# Mutations in a minibinder against a family 108 glycoside hydrolase

An arginine on one of the target's helices touches both contacting helices of the starting binder, offering its hydrocarbon stem for packing and its charged tip for polar bonds. It belongs to a glycoside hydrolase family 108 protein from Alphaproteobacteria, possibly represented here by a single domain. The binder is a 77-residue minibinder. All structures and effects on binding are computed rather than measured, and they may be mistaken.

Target sequence: MTDDEILDRVLLYEGGYVNHANDKGGATNFGVTAATLGAWRNLGRKATSDEVRDMSRSEAIAIYKDRYITQPGFGVITDGNLKMIVIDCAVLYGPRRATIWLQTALGVSADGAIGNQTTTALAKADPKIVGRSILSQRVKRIHARVAEDPTQAVFLKGWLNRANDLLKYAA

Starting binder sequence: MNELEKYLPFVVEYLLKAADFFEKGDKNGGNKFFDLFLELFETYSKAYKSGSKEDFEEFKRKFKKIQEEFKELEKSL

Predicted complex (target, then binder):
Amino acid sequence: MTDDEILDRVLLYEGGYVNHANDKGGATNFGVTAATLGAWRNLGRKATSDEVRDMSRSEAIAIYKDRYITQPGFGVITDGNLKMIVIDCAVLYGPRRATIWLQTALGVSADGAIGNQTTTALAKADPKIVGRSILSQRVKRIHARVAEDPTQAVFLKGWLNRANDLLKYAA
Amino acid sequence: MNELEKYLPFVVEYLLKAADFFEKGDKNGGNKFFDLFLELFETYSKAYKSGSKEDFEEFKRKFKKIQEEFKELEKSL
């Protein structure tokens, strides 16, 4: 899978244009907020609702690629299945959490930043085993959260809705 | 109504077992428990999506089978 194919799949889970009058963030499109678009285009302000609505899919993909692949350093992941798992984790839980899970699966220092130690370990690892470990850590975190929170069924059901696609990448 | 959903914590338990094995560096054990989870979750997911009695009965039959395989795997590891 290419980076664009991965990001196209991630965007399938994001909504289209939304502008709620009571939303502090303003309009969103492809999951991109007015504030994010304003910063991306270097406007010195939030984007307007018209600017968010008119944002192309290709610009949204460029924003996601920068935020969830380039900036975190996930370009070093060459296995498409593993890369899909890591990027999905980064979008849902943040790039730092996704990096920590990757580093833990690799058995290296889990400092949340990809350096030479992580890259060297990644090159030697079986990407299927690494992906399975990451998804196991993710579910373990969700399970612990559900044990602490009376809304536990919501988090497991949310995971279920997404899991059929992700589990294909760890099969 | 919620009969299938009552099984979800037990289905997830096999994945938690895989996590324990991966954490201790036992890749082989982790993979074997992950495979059991995948097999069971496939039937769970079908029953969840369809809501049909037939798929729920197939899930329950698979659940019993996987419980026995789990016990045997635990003895061997």
């Amino acid at each position: 899978m290419t980076d664009d194919e991965i990001l196209d799949r991630v965007l399938l889970y994001e909504g289209g244009y939304v502008n709620h009058a009571n939303d502090k963030g303003g309009a969103t499109n492809f999951g991109v907020t007015a504030a994010t678009l304003g910063a991306w285009r270097n406007l010195g302000r939030k984007a307007t609702s018209d600017e968010v609505r008119d944002m192309s899919r290709s610009e949204a993909i460029a924003i996601y690629k920068d935020r969830y692949i380039t900036q975190p350093g996930f370009g070093v992941i060459t296995d498409g299945n593993l890369k899909m798992i890591v990027i999905d984790c980064a979008v849902l839980y943040g790039p730092r959490r996704a990096t920590i899970w990757l580093q833990t699966a690799l058995g290296v220092s889990a400092d949340g930043a990809i350096g030479n130690q992580t890259t060297t370990a990644l090159a030697k690892a079986d990407p299927k085993i690494v992906g399975r470990s990451i998804l196991s850590q993710r579910v373990k975190r969700i399970h612990a959260r559900v044990a602490e929170d009376p809304t536990q069924a919501v988090f497991l059901k949310g995971w279920l809705n997404r899991a059929n696609d992700l589990l294909k990448y760890a099969a | 109504m919620n009969e299938l959903e009552k099984y979800l914590p037990f289905v997830v338990e096999y994945l938690l077992k895989a996590a324990d094995f991966f954490e201790k560096g036992d890749k082989n054990g982790g993979n074997k428990f992950f495979d059991l989870f995948l097999e069971l979750f496939e039937t769970y997911s079908k029953a969840y999506k369809s809501g049909s009695k037939e798929d729920f009965e197939e899930f329950k039959r698979k659940f019993k089978k996987i419980q026995e395989e789990f016990k045997e795997l635990e003895k061997s590891l």

The arginine is Arg132, part of a mostly helical site running from Ile129 to Ala171. Every residue numbered in that range is the target's, and all lower numbers are the binder's. Each design is compared with the incumbent, the best design up to that point, from which it is made.

## Phe22→Met

With Phe22→Met, the design is expected to be a much weaker binder. Phe22, on the binder's first helix, rests against the target's Ile129, Arg132 and Ser133, whereas the methionine variant cannot be placed on the target reliably. Methionine is hydrophobic too, but its flexible chain probably cannot stand in for a flat, rigid ring.

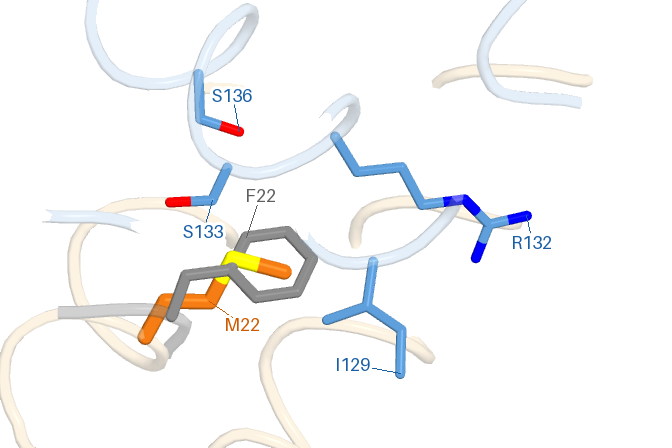
Phe22→Met beside the target's Ile129, Arg132 and Ser133, with the old side chain gray, the new one orange and target residues blue. The close-ups each come from a single predicted structure, whose polar contacts are dashed; the text follows the consensus of the predictions, so the two can differ.

## Phe22→Tyr

Phe22→Tyr is expected to give a weaker binder. The ring still meets Arg132 and Ser133 but leaves Ile129. Elsewhere, Asn31 loses its backbone hydrogen bond to Arg132 and Phe34 loses Ala170, although Glu5 gains packing against Lys157. The added hydroxyl may shift the ring enough to disturb its neighbours.

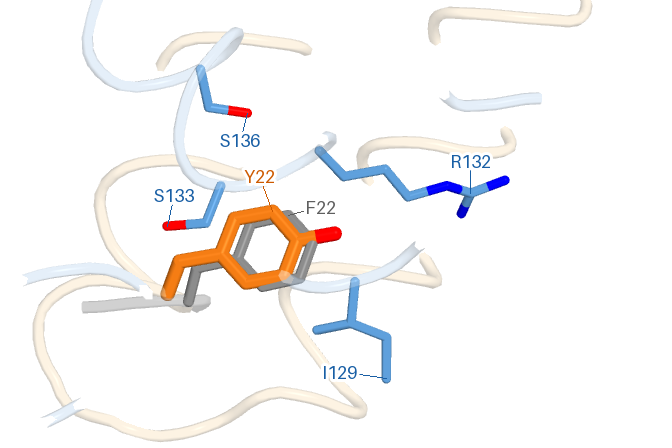
Phe22→Tyr with the target's Ile129, Arg132 and Ser133.

## Leu15→Phe

A much weaker binder is expected from Leu15→Phe. In the incumbent, this first-helix leucine lies against the target's Ser136, Val139 and Trp159. With phenylalanine, no dependable binding geometry emerges, which suggests that the space suits an aliphatic side chain but cannot accommodate a ring.

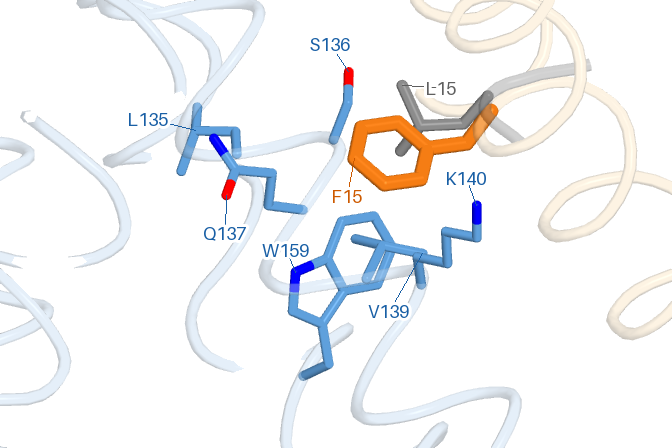
Leu15→Phe, laid onto the earlier pose, with the target's Ser136, Val139 and Trp159.

## Glu23→Gln and Tyr48→Asp

Together, Glu23→Gln and Tyr48→Asp leave the expected binding essentially unchanged, and the incumbent stays. Glu23 packs against the target's Lys140 and forms a salt bridge with it, while neutral glutamine keeps a hydrogen bond. On the second helix, Tyr48 covers Leu160, but aspartate only grazes Lys157 and Asn161. Neither original side chain appears essential, although opposing effects could be cancelling.

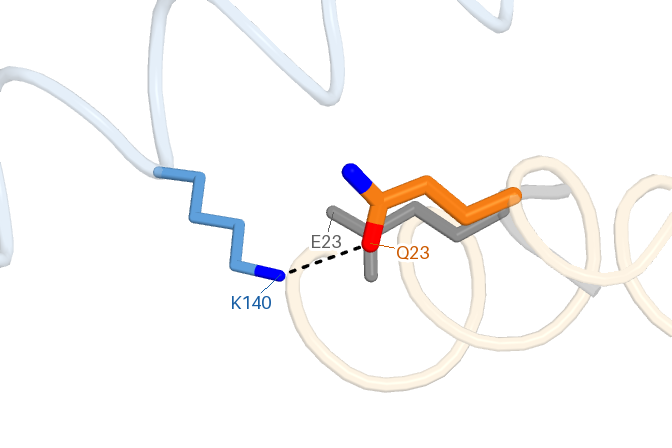
Glu23→Gln next to the target's Lys140.

## Phe22→Val and Leu38→Met

The design carrying Phe22→Val and Leu38→Met is expected to bind much more weakly. It replaces the ring that meets Ile129, Arg132 and Ser133 with a short branched group, and the second-helix leucine that meets Leu167 with a more flexible chain. The resulting complex is too uncertain to read, and this design alone cannot apportion the loss.

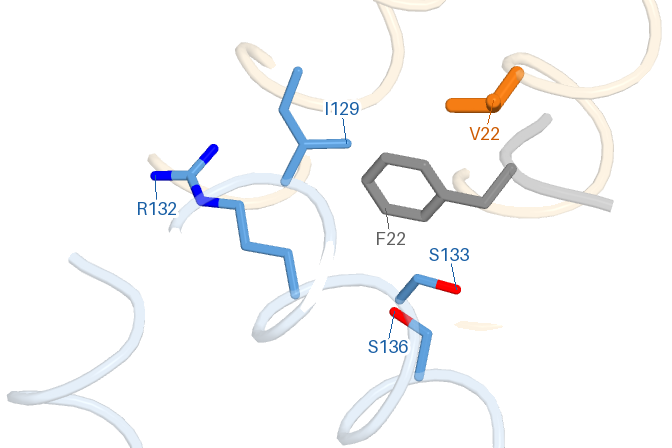
Phe22→Val, laid onto the earlier pose, with the target's Ile129, Arg132 and Ser133.

## Pro9→Tyr and Lys27→Asn

Pro9→Tyr with Lys27→Asn is expected to make a stronger binder, and the design becomes the incumbent. Pro9 has no consistent contact with the target, whereas tyrosine reaches His143, Val146 and Leu156. Removing proline may also steady the first helix by restoring a backbone hydrogen-bond donor. Asn27 touches Ile129 just as lysine did. The new aromatic packing is a plausible explanation, but neither mutation is tested separately.

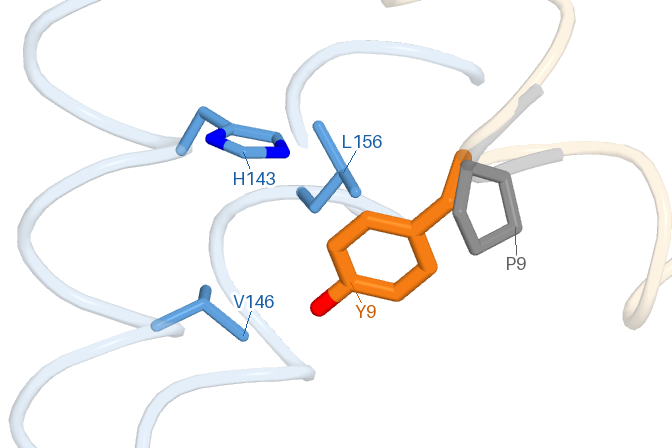
Pro9→Tyr among the target's His143, Val146 and Leu156.

## Glu5→Leu

After Glu5→Leu, the design is expected to bind about as well as the incumbent, so glutamate stays. The salt bridge to the target's Lys157 disappears, and leucine merely brushes Leu160. Val12 gains contact with His143 and Trp159, and Glu13 with His143, while Leu15 loses Ser136. The bridge may be worth little this near the binder's end, or the new packing may offset its loss.

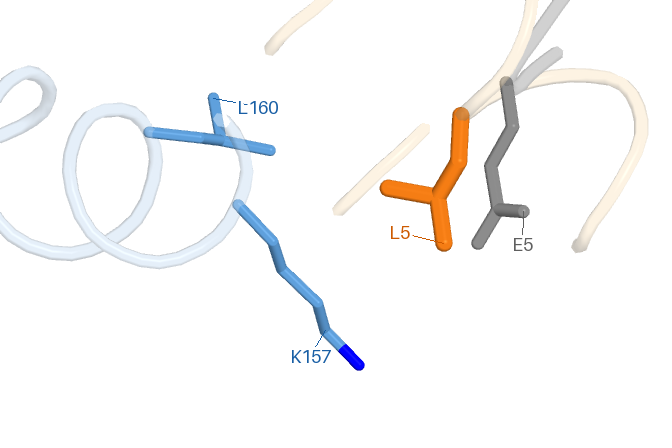
Glu5→Leu near the target's Lys157 and Leu160.

## Leu15→Ile

Leu15→Ile yields what is expected to be a stronger binder, and it is carried forward. Isoleucine keeps the contacts with Ser136 and Val139 but gives up Trp159. On the second helix, Phe41 gains Asn164, while Tyr44 and Tyr48 come away from Leu160. These contacts do not readily explain the gain, though branching nearer the backbone may let the helices settle more comfortably on the target.

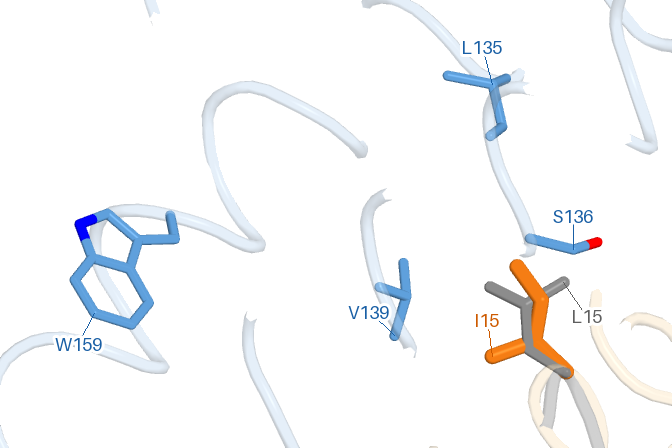
Leu15→Ile with the target's Ser136, Val139 and Trp159.

## Phe34→Ile

Phe34→Ile is expected to leave a far weaker binder. From the second helix, Phe34 spans the target's Arg132, Leu167 and Ala170, linking the arginine to a nonpolar patch near the end of the chain. The isoleucine variant has no trustworthy placement, probably because it lacks the reach and flat face needed to cover both.

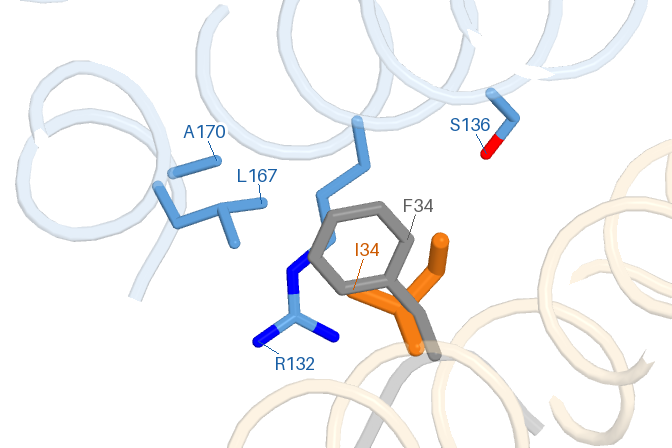
Phe34→Ile, laid onto the earlier pose, with the target's Arg132, Leu167 and Ala170.

## Val12→Ile

The design with Val12→Ile is expected to be a stronger binder and takes over as incumbent. Valine, on the first helix, only skims the target's Val139 and His143, and isoleucine is similarly distant from Val139 and Leu156. Such light contacts leave the gain unexplained. The extra carbon might fill a small gap, or isoleucine's greater helix propensity might help.

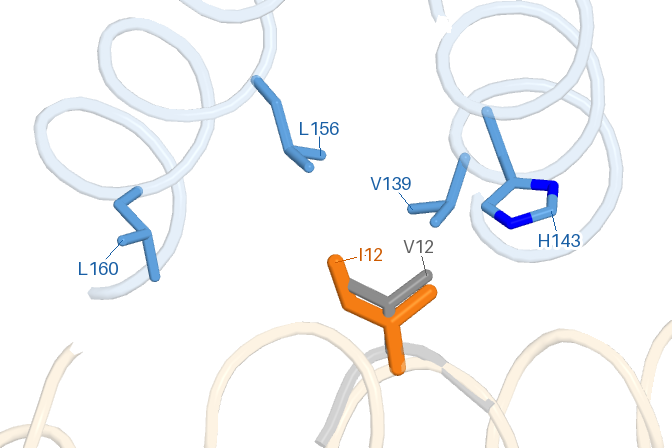
Val12→Ile near the target's Val139, His143 and Leu156.

## Gly30→Ala

No real change in binding is expected from Gly30→Ala, and it is not adopted. Neither residue makes lasting contact with the target from this second-helix position, although Phe22 now also touches Ser136. Alanine generally stabilises a helix relative to glycine, but no benefit is apparent here.

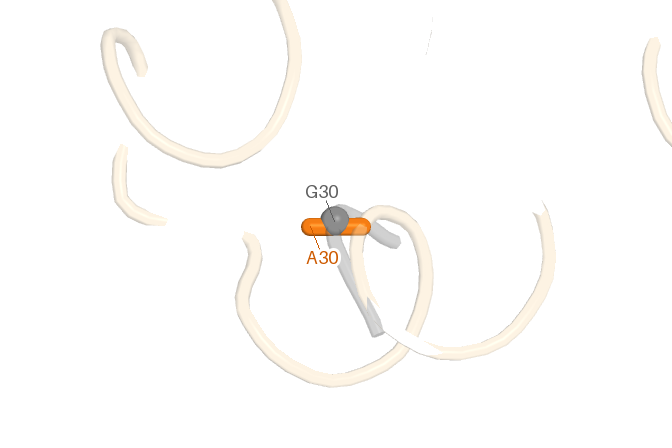
Gly30→Ala, with no target residue close enough to be drawn.

## Phe34→Val

With Phe34→Val, a much weaker binder is expected. The ring's contacts with Arg132, Leu167 and Ala170 give way to an unresolved binding geometry. Valine is smaller still than isoleucine, and the two results suggest that a short, branched hydrophobic group cannot bridge this surface.

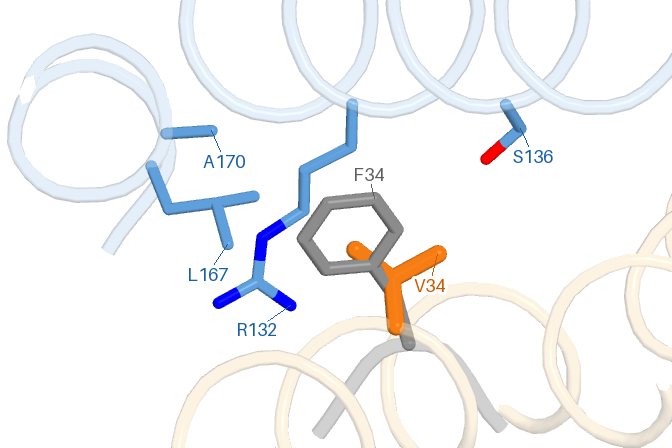
Phe34→Val, laid onto the earlier pose, with the target's Arg132, Leu167 and Ala170.

## Ile15→Arg

Ile15→Arg is expected to make the design a far weaker binder. Isoleucine fits against the target's Ser136 and Val139, but the arginine variant finds no convincing position. A long, charged side chain would probably be crowded here and deprived of water, with no acidic partner nearby.

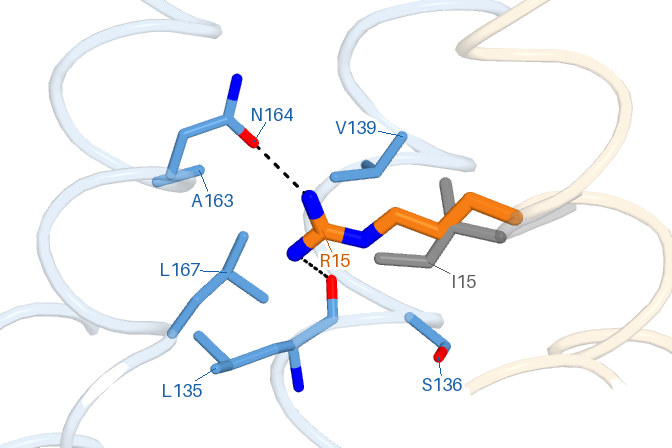
Ile15→Arg with the target's Leu135, Ser136, Val139 and Leu167.

## Phe41→Met

The Phe41→Met design is expected to be about as strong a binder as the incumbent, which remains in place. Phe41 contacts Leu160, Asn164 and Leu167, and methionine retains both leucines. Tyr9 also loses His143. Unlike position 22, this second-helix position seems to need hydrophobic bulk more than a ring.

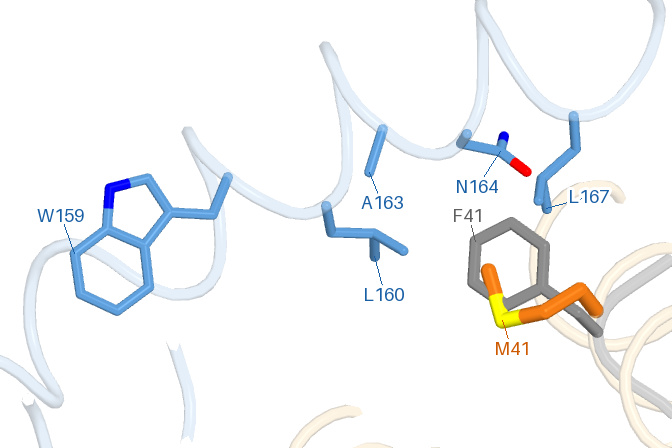
Phe41→Met beside the target's Leu160, Asn164 and Leu167.

## Tyr14→Phe and Leu38→Ala

Combining Tyr14→Phe with Leu38→Ala is expected to produce a much weaker binder. Tyr14 has no regular contact with the target, Leu38 lies against Leu167, and the variant cannot be positioned with confidence. Shortening the leucine would uncover nonpolar surface and is the likelier cause, but an effect of the missing hydroxyl on the binder's fold cannot be excluded.

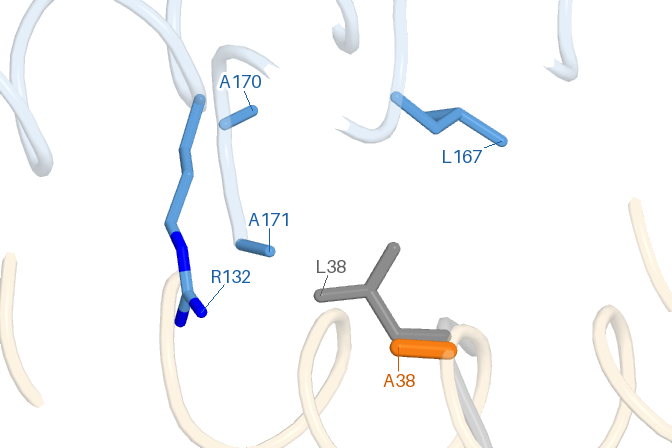
Leu38→Ala, laid onto the earlier pose, with the target's Arg132, Leu167 and Ala170.

## Phe22→Val

On its own, Phe22→Val is expected to give a much weaker binder. No reliable arrangement replaces the ring's packing against Ile129, Arg132 and Ser133, presumably because valine is too short to cover them. This mutation could therefore account for the earlier result with Leu38→Met, whose own effect remains unknown.

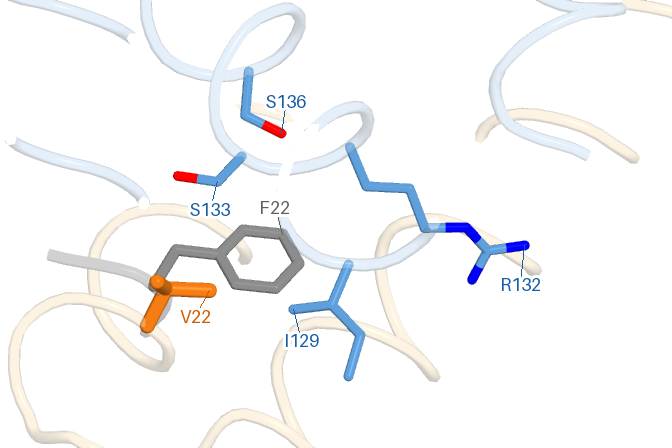
Phe22→Val, laid onto the earlier pose, beside the target's Ile129, Arg132 and Ser133.

## Phe22→Trp

A far weaker binder is expected with Phe22→Trp. The larger ring system yields no credible complex where phenylalanine sat against Ile129, Arg132 and Ser133. Taken with methionine, valine and tyrosine, this suggests a close shape requirement that neither hydrophobicity nor aromaticity alone can meet.

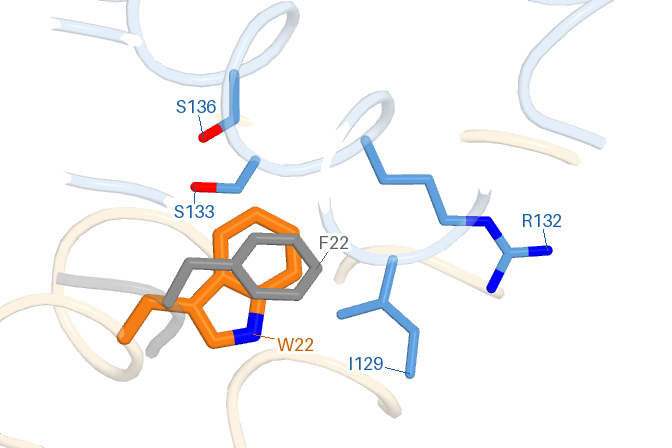
Phe22→Trp with the target's Ile129, Arg132 and Ser133.

## Ile15→Gln and Glu23→Asp

Ile15→Gln together with Glu23→Asp is expected to be a much weaker binder. Glutamine keeps Val139 but loses Ser136, and the shorter aspartate keeps the salt bridge to Lys140 without packing against it. Tyr9 loses His143, Phe22 loses Ile129 and Phe34 loses Ala170, while Tyr48 gains packing and a hydrogen bond with Lys157. A polar amide at position 15 is the likelier cause, given that position's apparent preference for aliphatic residues, but the mutations are not separated.

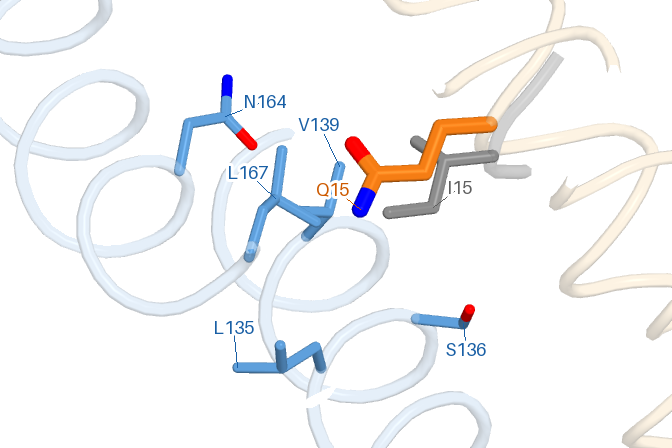
Ile15→Gln with the target's Leu135, Ser136 and Val139.

## The best design

The best design carries Pro9→Tyr, Val12→Ile, Leu15→Ile and Lys27→Asn. It is expected to be a much stronger binder than the starting design, and its interface is modelled with confidence.

Final binder sequence: MNELEKYLYFVIEYILKAADFFEKGDNNGGNKFFDLFLELFETYSKAYKSGSKEDFEEFKRKFKKIQEEFKELEKSL

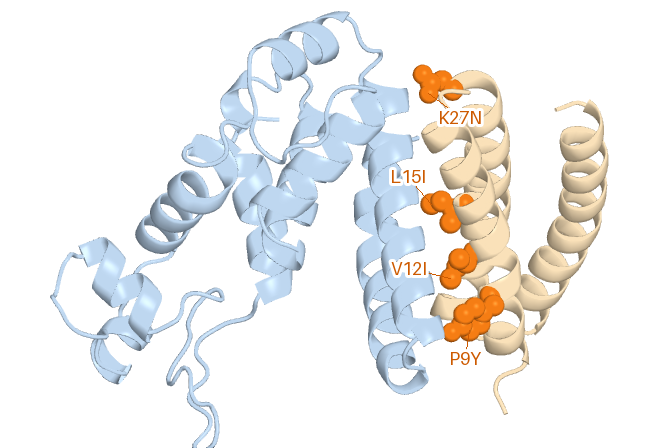
The final complex, with the target pale blue, the binder pale orange and the side chains that differ from the start as orange spheres.

## What this target wants from a binder

The predictions favor phenylalanine at binder positions 22 and 34, flanking the target's Arg132, with one ring reaching Ile129 and Ser133 and the other Leu167 and Ala170. Asn31 and Asp35 supply the arginine's polar partners, though neither is varied. Position 15, against Ser136 and Val139, calls for a medium-sized aliphatic residue, with isoleucine ahead of leucine. Isoleucine is also preferred at 12, and tyrosine at 9, introduced together with Asn27, extends the packing to His143 and Leu156.

Position 41 accepts phenylalanine or methionine over Leu160 and Leu167, and Leu38 is probably worth keeping beside it. The salt bridges from Glu5 and Glu23, along with Tyr48, appear more negotiable. The predictions argue against smaller, larger or hydroxylated replacements for Phe22, short branched residues at 34, and aromatic, charged or probably even neutral polar side chains at 15.